Side-chain replacements in an antibody Fv modeled against acyl carrier protein

The target is bacterial acyl carrier protein: MNDNEVIALIKEALDEVAPGKSAEVTLANMDMKIRDLAIDSVVTMEMVGVIEERLNTTFPDEDLAQVSKLSDLAKLIRSAS

The starting Fv, numbered sequentially along each chain, is: VH: QVQLVQSGAEVKKPGSSVKVSCKASGGTLRLGVLSWVRQAPGQGLEWMGWIKQIAGKTNYAQKFQGRVIITADESSNTAYMELNSLKSEDTAVYYCAKNKLLRDGGYSGGRVNVFDIWGQGTMVTVSS VL: DIVLTQTPLSLPVSLGDQASISCRSSQSLVDSKGNTLLHWYLQKPGQSPKLLIYKVSERFSGVPDRFSGSGSGTDFTLKISRVEAEDLGVYFCSQIDSSNRATFGAGTKLELK

Computed backbone of the complex, before any changes:
Amino acid sequence: MNDNEVIALIKEALDEVAPGKSAEVTLANMDMKIRDLAIDSVVTMEMVGVIEERLNTTFPDEDLAQVSKLSDLAKLIRSAS
Amino acid sequence: QVQLVQSGAEVKKPGSSVKVSCKASGGTLRLGVLSWVRQAPGQGLEWMGWIKQIAGKTNYAQKFQGRVIITADESSNTAYMELNSLKSEDTAVYYCAKNKLLRDGGYSGGRVNVFDIWGQGTMVTVSS
Amino acid sequence: DIVLTQTPLSLPVSLGDQASISCRSSQSLVDSKGNTLLHWYLQKPGQSPKLLIYKVSERFSGVPDRFSGSGSGTDFTLKISRVEAEDLGVYFCSQIDSSNRATFGAGTKLELK
Repeated sequence: MNDNEVIALIKEALDEVAPGKSAEVTLANMDMKIRDLAIDSVVTMEMVGVIEERLNTTFPDEDLAQVSKLSDLAKLIRSAS
Repeated sequence: QVQLVQSGAEVKKPGSSVKVSCKASGGTLRLGVLSWVRQAPGQGLEWMGWIKQIAGKTNYAQKFQGRVIITADESSNTAYMELNSLKSEDTAVYYCAKNKLLRDGGYSGGRVNVFDIWGQGTMVTVSS
Repeated sequence: DIVLTQTPLSLPVSLGDQASISCRSSQSLVDSKGNTLLHWYLQKPGQSPKLLIYKVSERFSGVPDRFSGSGSGTDFTLKISRVEAEDLGVYFCSQIDSSNRATFGAGTKLELK
């Protein structure tokens, strides 16, 4: 997946679980911490679940534990796809 | 909502090949898993294989290994199933079906795979 | 390979009857996470199959509550509390494993007497 496809997937997932937050997700913004989207850990895990559904894959818990920035999530998406 | 539309019915002679298409609309086939399942007249369902387009991977049922080729074309959002060396027992309706990963609400819930969206089916008749 | 055996193969009913369909697996369908990977599909006359029940007992979206699933290990049952005309067709039990490989039962045809 290229950068634009990964970002589109993240934005789609975010729009489903926290409408209005996806505008902050851009190529220039990938060093942003996910917590700075002002969504709690339950909503964050729901966002991950939407991504897993789209990819028909399940991310290992140990890999998810290392995700703090949007760029970390993007790397995980690329490695699983 | 994703929809799957398949190519029309075909009549084939034994020893020939058939290539059935499955075009998606309302969503991409690039992500996720697409399966092919067949049903002989008056019989049950038989899984043939799947494609995971973005991973460049296929997986075939052993019965069809060496005879089936599943491919996809991203630009047309279309998957294909080719079955070679046809026999009369290959007479069946062939379905494409999209796999779906279901989860109980929230991350800790169980996750299972099902077929949620099916094409309309393509009748392939193999006769002399 | 996993074999799914359905009984009966044909189930004649009157509208309003309760119906019960059995599926038996040659192996346990419990995965390493404790999920039981048994699902039910309905194929109405002239249509593609549609998901009805997943994970033994969970109704898929839009499925009426007159449908219920139960069972454990290798023995599973689908029940319809009051058969309606729209319920007629062929019911398949199915499993899909962690590699997305699928198996189906032979089907049970629910039909009017």

All structures here are computed rather than measured, and every call on binding is a prediction drawn from the modeled interface.

The first trial makes heavy R30Y/L31F/L101F, and predicted binding is far weaker than for the starting design, which remains the incumbent. Heavy R30 forms a salt bridge with target E5, heavy L31 lies against target M1 and R54, and heavy L101 rests on target E52 and E53. The variant cannot be placed reliably, so the lost charge and the added rings cannot be judged separately.

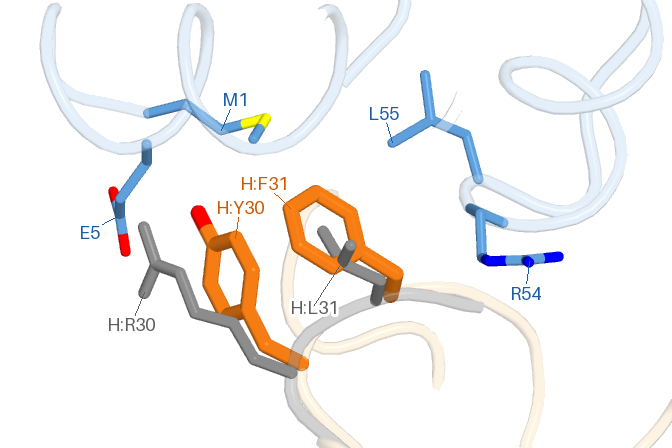
Heavy L31F and R30Y laid onto the earlier pose near target M1, E5 and R54, with old side chains gray, new ones orange and target residues blue. The close-ups each come from a single predicted structure, whose polar contacts are dashed; the text goes by what most predictions agree on, which may be fewer bonds.

With heavy K52Q/L101S/R103E, the Fv is predicted to bind far worse. Heavy K52 only grazes the target, but heavy R103 pairs with target E53, beside heavy L101. Putting a carboxylate against these glutamates is a plausible source of repulsion, although no dependable pose emerges to confirm it.

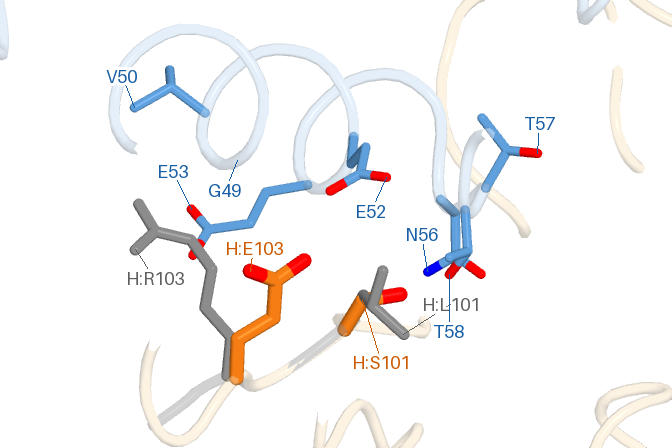
Heavy R103E and L101S laid onto the earlier pose near target G49, E52 and E53.

Heavy V33I leaves predicted binding about the same. Either side chain in this CDR-H1 position lies against target N56, so the extra carbon seems to find little to do. Heavy K52 picks up a hydrogen bond to the backbone of target L55, without evident benefit, and the valine stays.

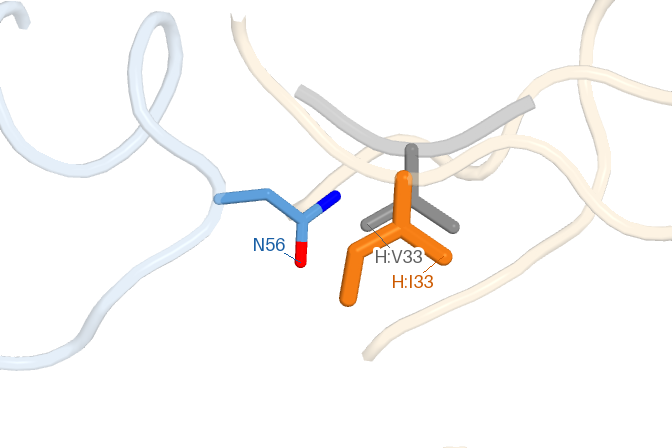
Heavy V33I beside target N56.

Next comes heavy N99D/R103F/R111L, for which predicted binding is far weaker. The replacements remove the CDR-H3 salt bridges from heavy R103 to target E53 and from heavy R111 to target E52, and add an acid near target N56. Such a swing in charge probably suits this acidic surface poorly, but the model settles on no clear pose.

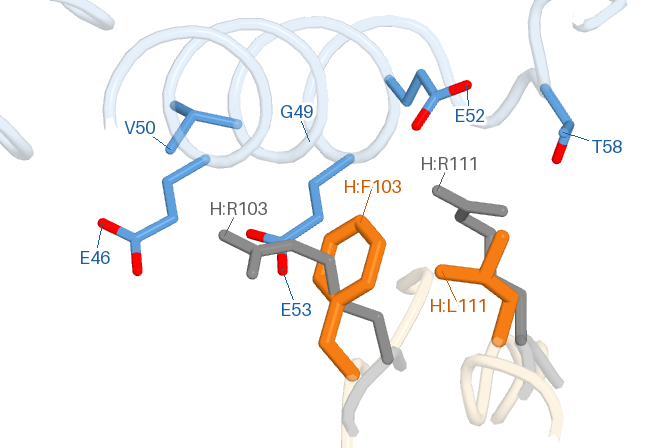
Heavy R103F and R111L laid onto the earlier pose near target E52, E53 and T58.

Heavy N99L/L101M is predicted to bind better and becomes the incumbent. Heavy N99 hardly reaches target N56, whereas the leucine hydrogen-bonds to it through the main chain. The flexible methionine keeps the contacts with target E52 and E53 and extends to N56 and T57. Heavy V33 also gains a backbone hydrogen bond to target N56, though heavy L31 loses target M1. The pair appears to improve the fit around the target loop that follows the helix.

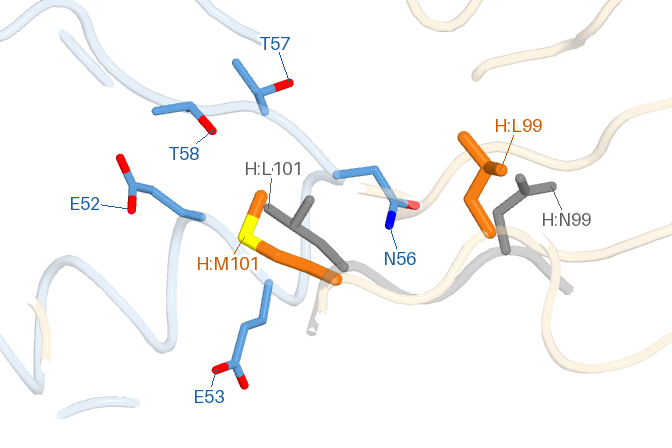
Heavy L101M and N99L with target E52, E53, N56 and T57.

Predicted binding is stronger again with heavy L31W/I54V/R111G, the new incumbent. Where heavy L31 touches only target R54, the broad indole also covers M1 and the helical residues E5 and L9. Heavy V54 keeps target M1 and adds E5. Glycine gives up the salt bridge from heavy R111 to target E52, but heavy R103 now pairs with that glutamate. The extra surface covered by tryptophan is an attractive explanation, although this trial does not isolate it.

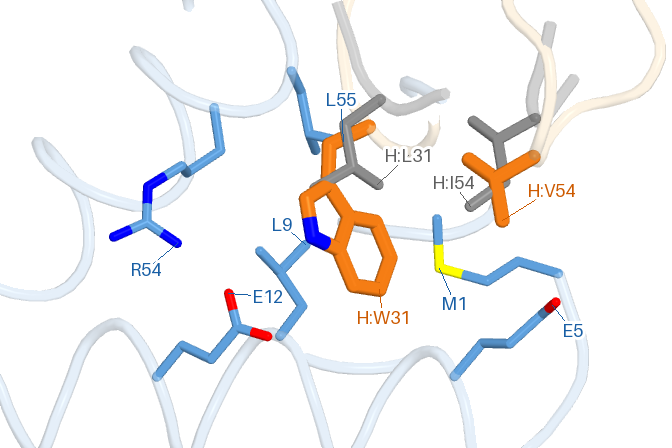
Heavy L31W and I54V with target M1, E5, L9 and R54.

The CDR-H2 pair heavy V54N/K57V is predicted to bind worse than this incumbent. The asparagine holds target M1 but loses E5. Heavy K57 lies along target S81 and hydrogen-bonds to its backbone, while the short, nonpolar valine makes no lasting contact. Either loss could matter, and a new bond from heavy K52 to target T57 apparently does not compensate.

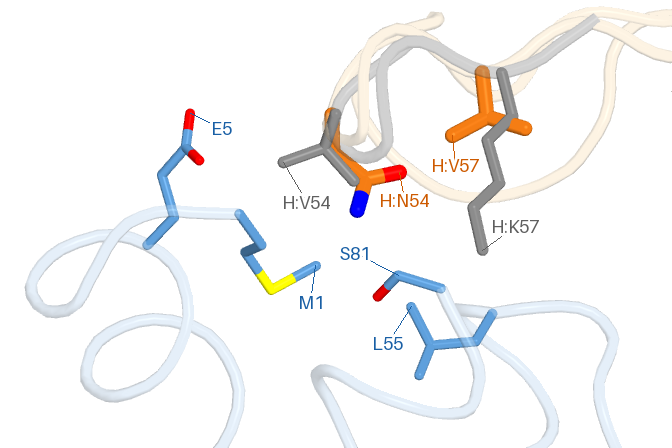
Heavy V54N and K57V near target M1, E5 and S81.

For heavy Y107F, predicted binding is essentially unchanged. Both rings lie on the helix at target E46 and G49, which suggests that the hydroxyl contributes little in this pose. The incumbent keeps its tyrosine.

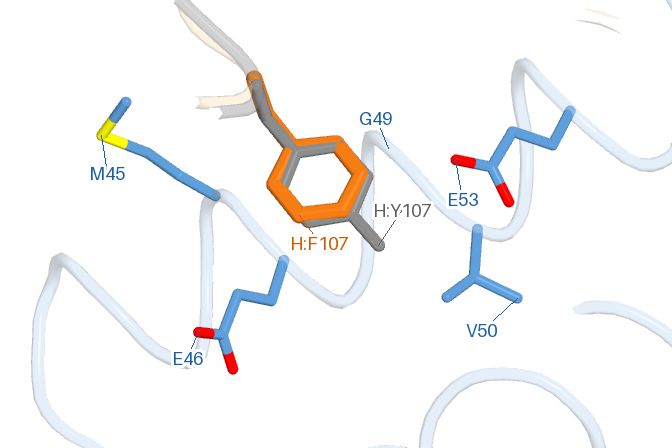
Heavy Y107F over target E46 and G49.

Light N100D, in CDR-L3, makes predicted binding weaker. The asparagine hydrogen-bonds to the backbone of target N56, whereas the aspartate only brushes that residue, and heavy K57 also loses target S81. Aspartate has nearly the same shape but lacks the amide donor and brings a negative charge to an acidic protein, either of which could account for the result.

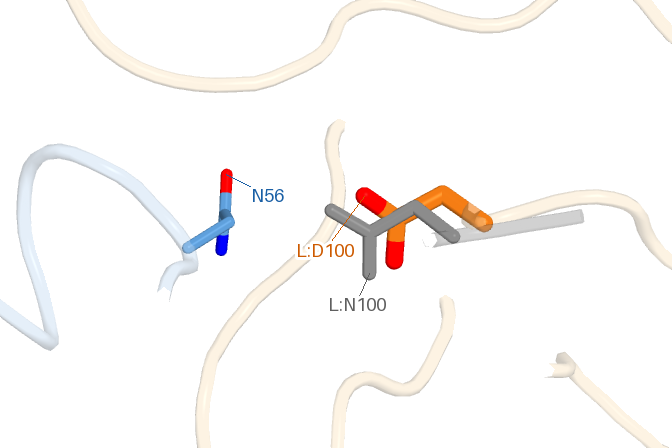
Light N100D beside target N56.

With heavy L99H/L102I, predicted binding is far weaker. In this comparison leucine and histidine at heavy 99 both just graze target N56, and neither residue at heavy 102 steadily engages the target. Elsewhere heavy V54 loses target E5, and heavy Y107 trades target E46 for V48. These shifts hardly explain so large a drop, and a change in the shape of CDR-H3 is only a guess.

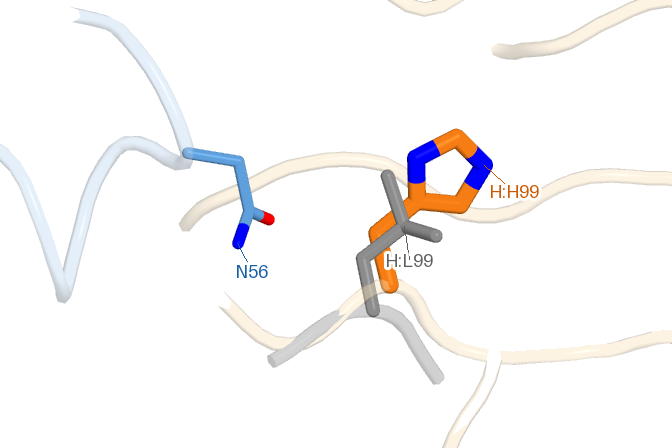
Heavy L99H beside target N56.

The single replacement heavy A55T is predicted to bind better and is carried forward. Alanine touches only target S81, while threonine also reaches M1, spanning the two ends of the target chain. Heavy K52 now lies against target S81 and hydrogen-bonds to the backbone of A80, as heavy K57 lets go of S81. A slightly larger, branched side chain seems to fill this space more completely.

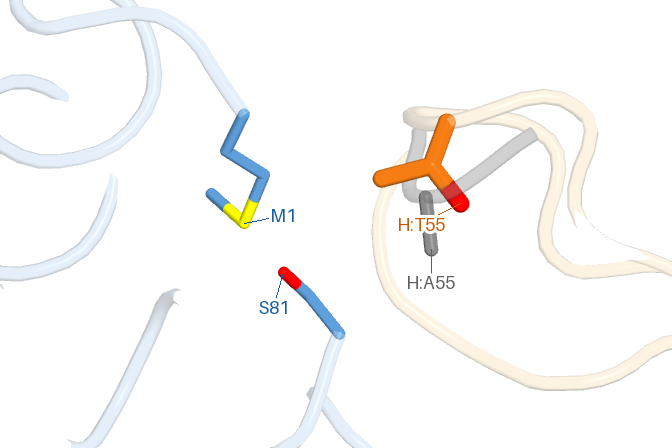
Heavy A55T with target M1 and S81.

Against the new incumbent, heavy L99V gives about the same predicted binding and is not kept. Valine preserves the contact with target N56 and adds a main-chain hydrogen bond to it. The bonds from heavy N113 to target N56 and from heavy R103 to the backbone of target G49 disappear, so gains and losses may roughly cancel.

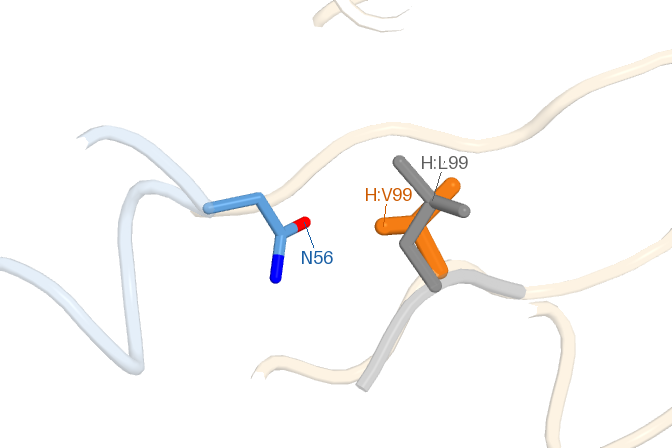
Heavy L99V beside target N56.

Combining heavy W31F/M101L with light N100L gives a variant predicted to bind worse. In the incumbent, heavy W31 spreads over target M1, E5, A8, L9, E12 and R54 and hydrogen-bonds to E12. The smaller phenylalanine, with no ring NH, keeps only M1, L9 and R54. Heavy L101 exchanges target N56 and T57 for T58, and light L100 cannot make the amide's bond to the target N56 backbone. Each replacement gives something up, so the cost may be shared.

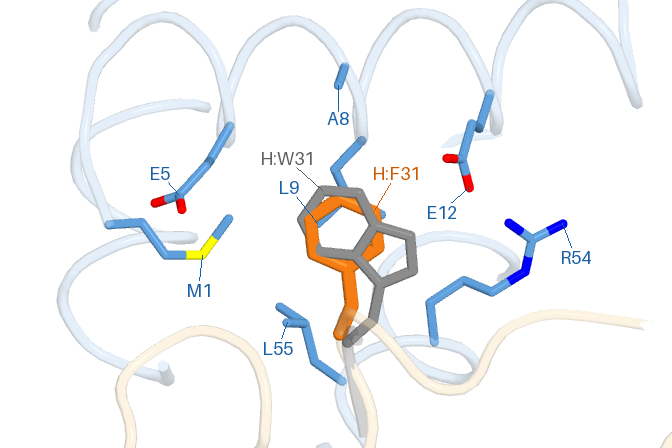
Heavy W31F against target M1, E5, A8, L9, E12 and R54.

Predicted binding is also weaker for heavy Y107R/N113I. The arginine leaves target E46 and G49 for V42 and finds no salt bridge, so positive charge alone is no guarantee of pairing. Isoleucine still touches target N56 but lacks the hydrogen bonds that heavy N113 makes to its side chain and backbone. Heavy R103 also loses target E52, and new contacts from heavy S108 to target M45 and V48 seem insufficient to make up the difference.

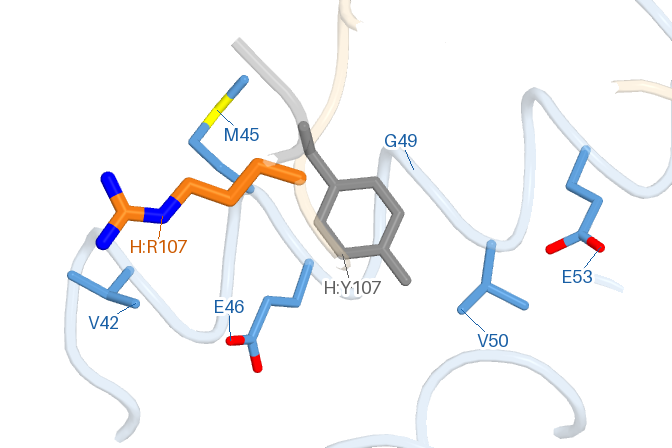
Heavy Y107R near target V42, E46 and G49.

Heavy G32A/L99F is predicted to bind far worse. Heavy G32 makes a backbone-to-backbone hydrogen bond with target R54, which alanine loses, and the neighboring bond from heavy V33 to target N56 goes too. The phenylalanine still contacts target N56. Even a methyl at heavy 32 may obstruct the close approach of the main chains, though the ring could also be responsible.

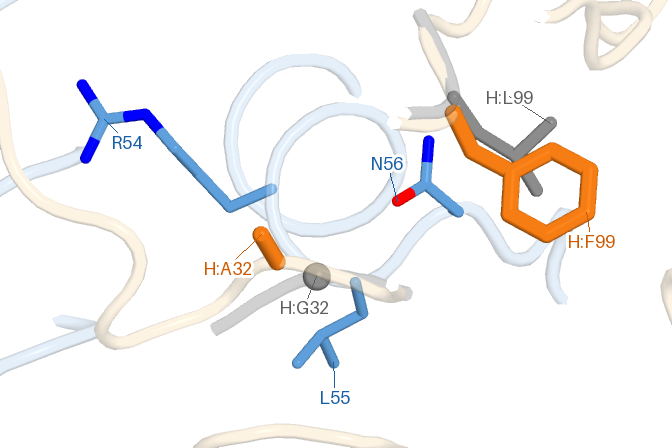
Heavy G32A and L99F with target R54, L55 and N56.

For heavy G32A/R103G, predicted binding is again far weaker. The same backbone bonds to target R54 and N56 vanish, strengthening the suspicion about alanine without isolating it. Removing the heavy R103 side chain also sacrifices the salt bridges to target E52 and E53 and the bond to the G49 backbone, while heavy Y107 slides to target M45 and L64.

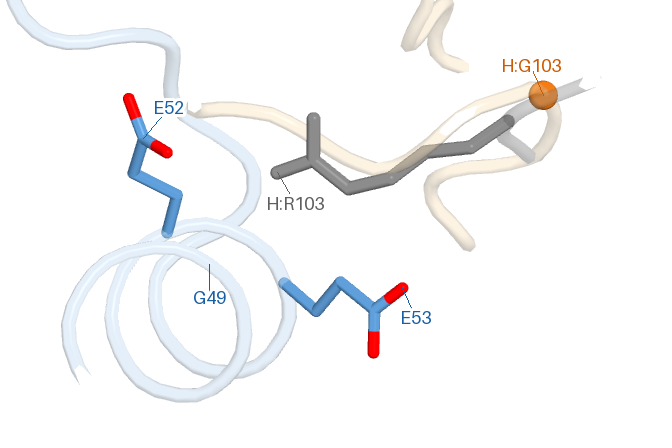
Heavy R103G near target G49, E52 and E53.

Heavy Y107H is predicted to bind about as well as the incumbent, which stays. The histidine leaves the tyrosine's site at target E46 and G49, hydrogen-bonds to E52 and D61, and touches L64. This position apparently accepts a ring in more than one placement, with the new polar contacts perhaps just replacing the packing given up.

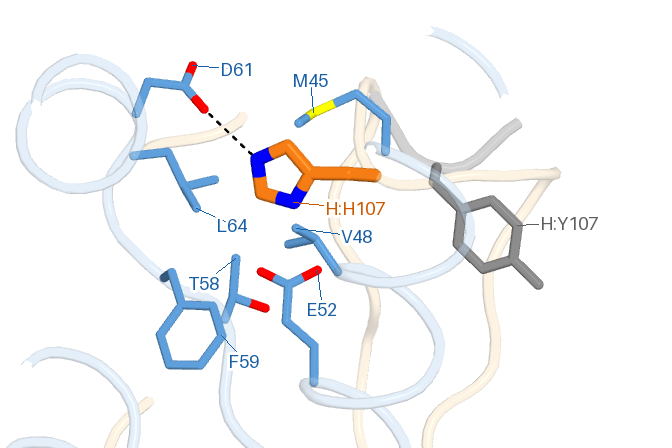
Heavy Y107H among target E52, D61 and L64.

Heavy G32L/K52Y together with light K33D makes predicted binding far weaker, and the variant has no trustworthy pose. Leucine adds bulk where heavy G32 meets the target R54 backbone, and tyrosine removes the lysine that bonds to target A80. Light K33 lies against target T58 and pairs with D61, so aspartate there would be expected to repel. Any of these could contribute.

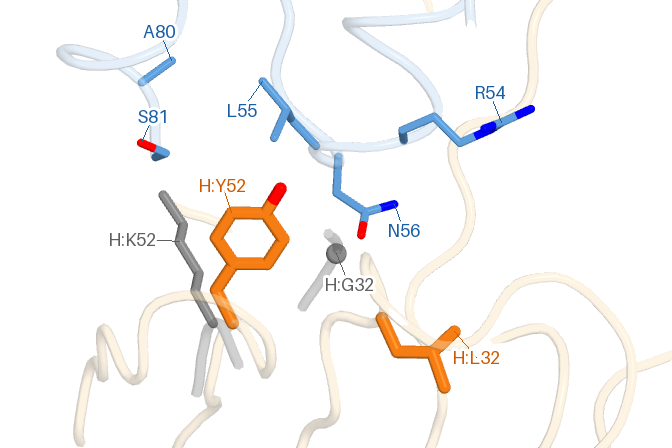
Heavy K52Y and G32L laid onto the earlier pose near target R54, A80 and S81.

The best design overall carries heavy L31W/I54V/A55T/N99L/L101M/R111G with the light chain unchanged. It has a confidently modeled interface and is predicted to bind far better than the start.

Its sequence is: VH: QVQLVQSGAEVKKPGSSVKVSCKASGGTLRWGVLSWVRQAPGQGLEWMGWIKQVTGKTNYAQKFQGRVIITADESSNTAYMELNSLKSEDTAVYYCAKLKMLRDGGYSGGGVNVFDIWGQGTMVTVSS VL: DIVLTQTPLSLPVSLGDQASISCRSSQSLVDSKGNTLLHWYLQKPGQSPKLLIYKVSERFSGVPDRFSGSGSGTDFTLKISRVEAEDLGVYFCSQIDSSNRATFGAGTKLELK

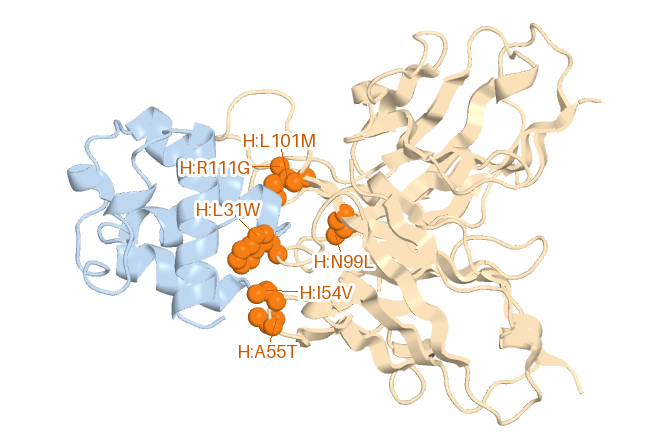
The whole final complex, with the target pale blue, the binder pale orange and side chains that differ from the start as orange spheres.

For this target, the predictions favor broad coverage of the N-terminal helix and the chain ends. That means tryptophan at heavy 31, reaching from target M1 to E12, with compact valine and threonine at heavy 54 and 55, and heavy K52 at the target C-terminus. Of the retained replacements, only the threonine has its benefit shown alone.

Around target R54 and N56, they favor a close fit rich in hydrogen bonds: glycine at heavy 32, an aliphatic side chain at heavy 33 and 99, methionine at heavy 101, and asparagines at heavy 113 and light 100. The acidic patch is best met by well-placed cations, heavy R103 for target E52 and E53 and light K33 for target D61. Heavy R111 can be spared when heavy R103 takes over its partner, and heavy 107 accepts tyrosine, phenylalanine or histidine.

The predictions argue against new acids facing the target, loss of the amides around target N56, any side chain at heavy 32, rings at heavy 99 and removal of heavy R103. Apart from light N100D, these cautions rest on combined replacements and are correspondingly less certain.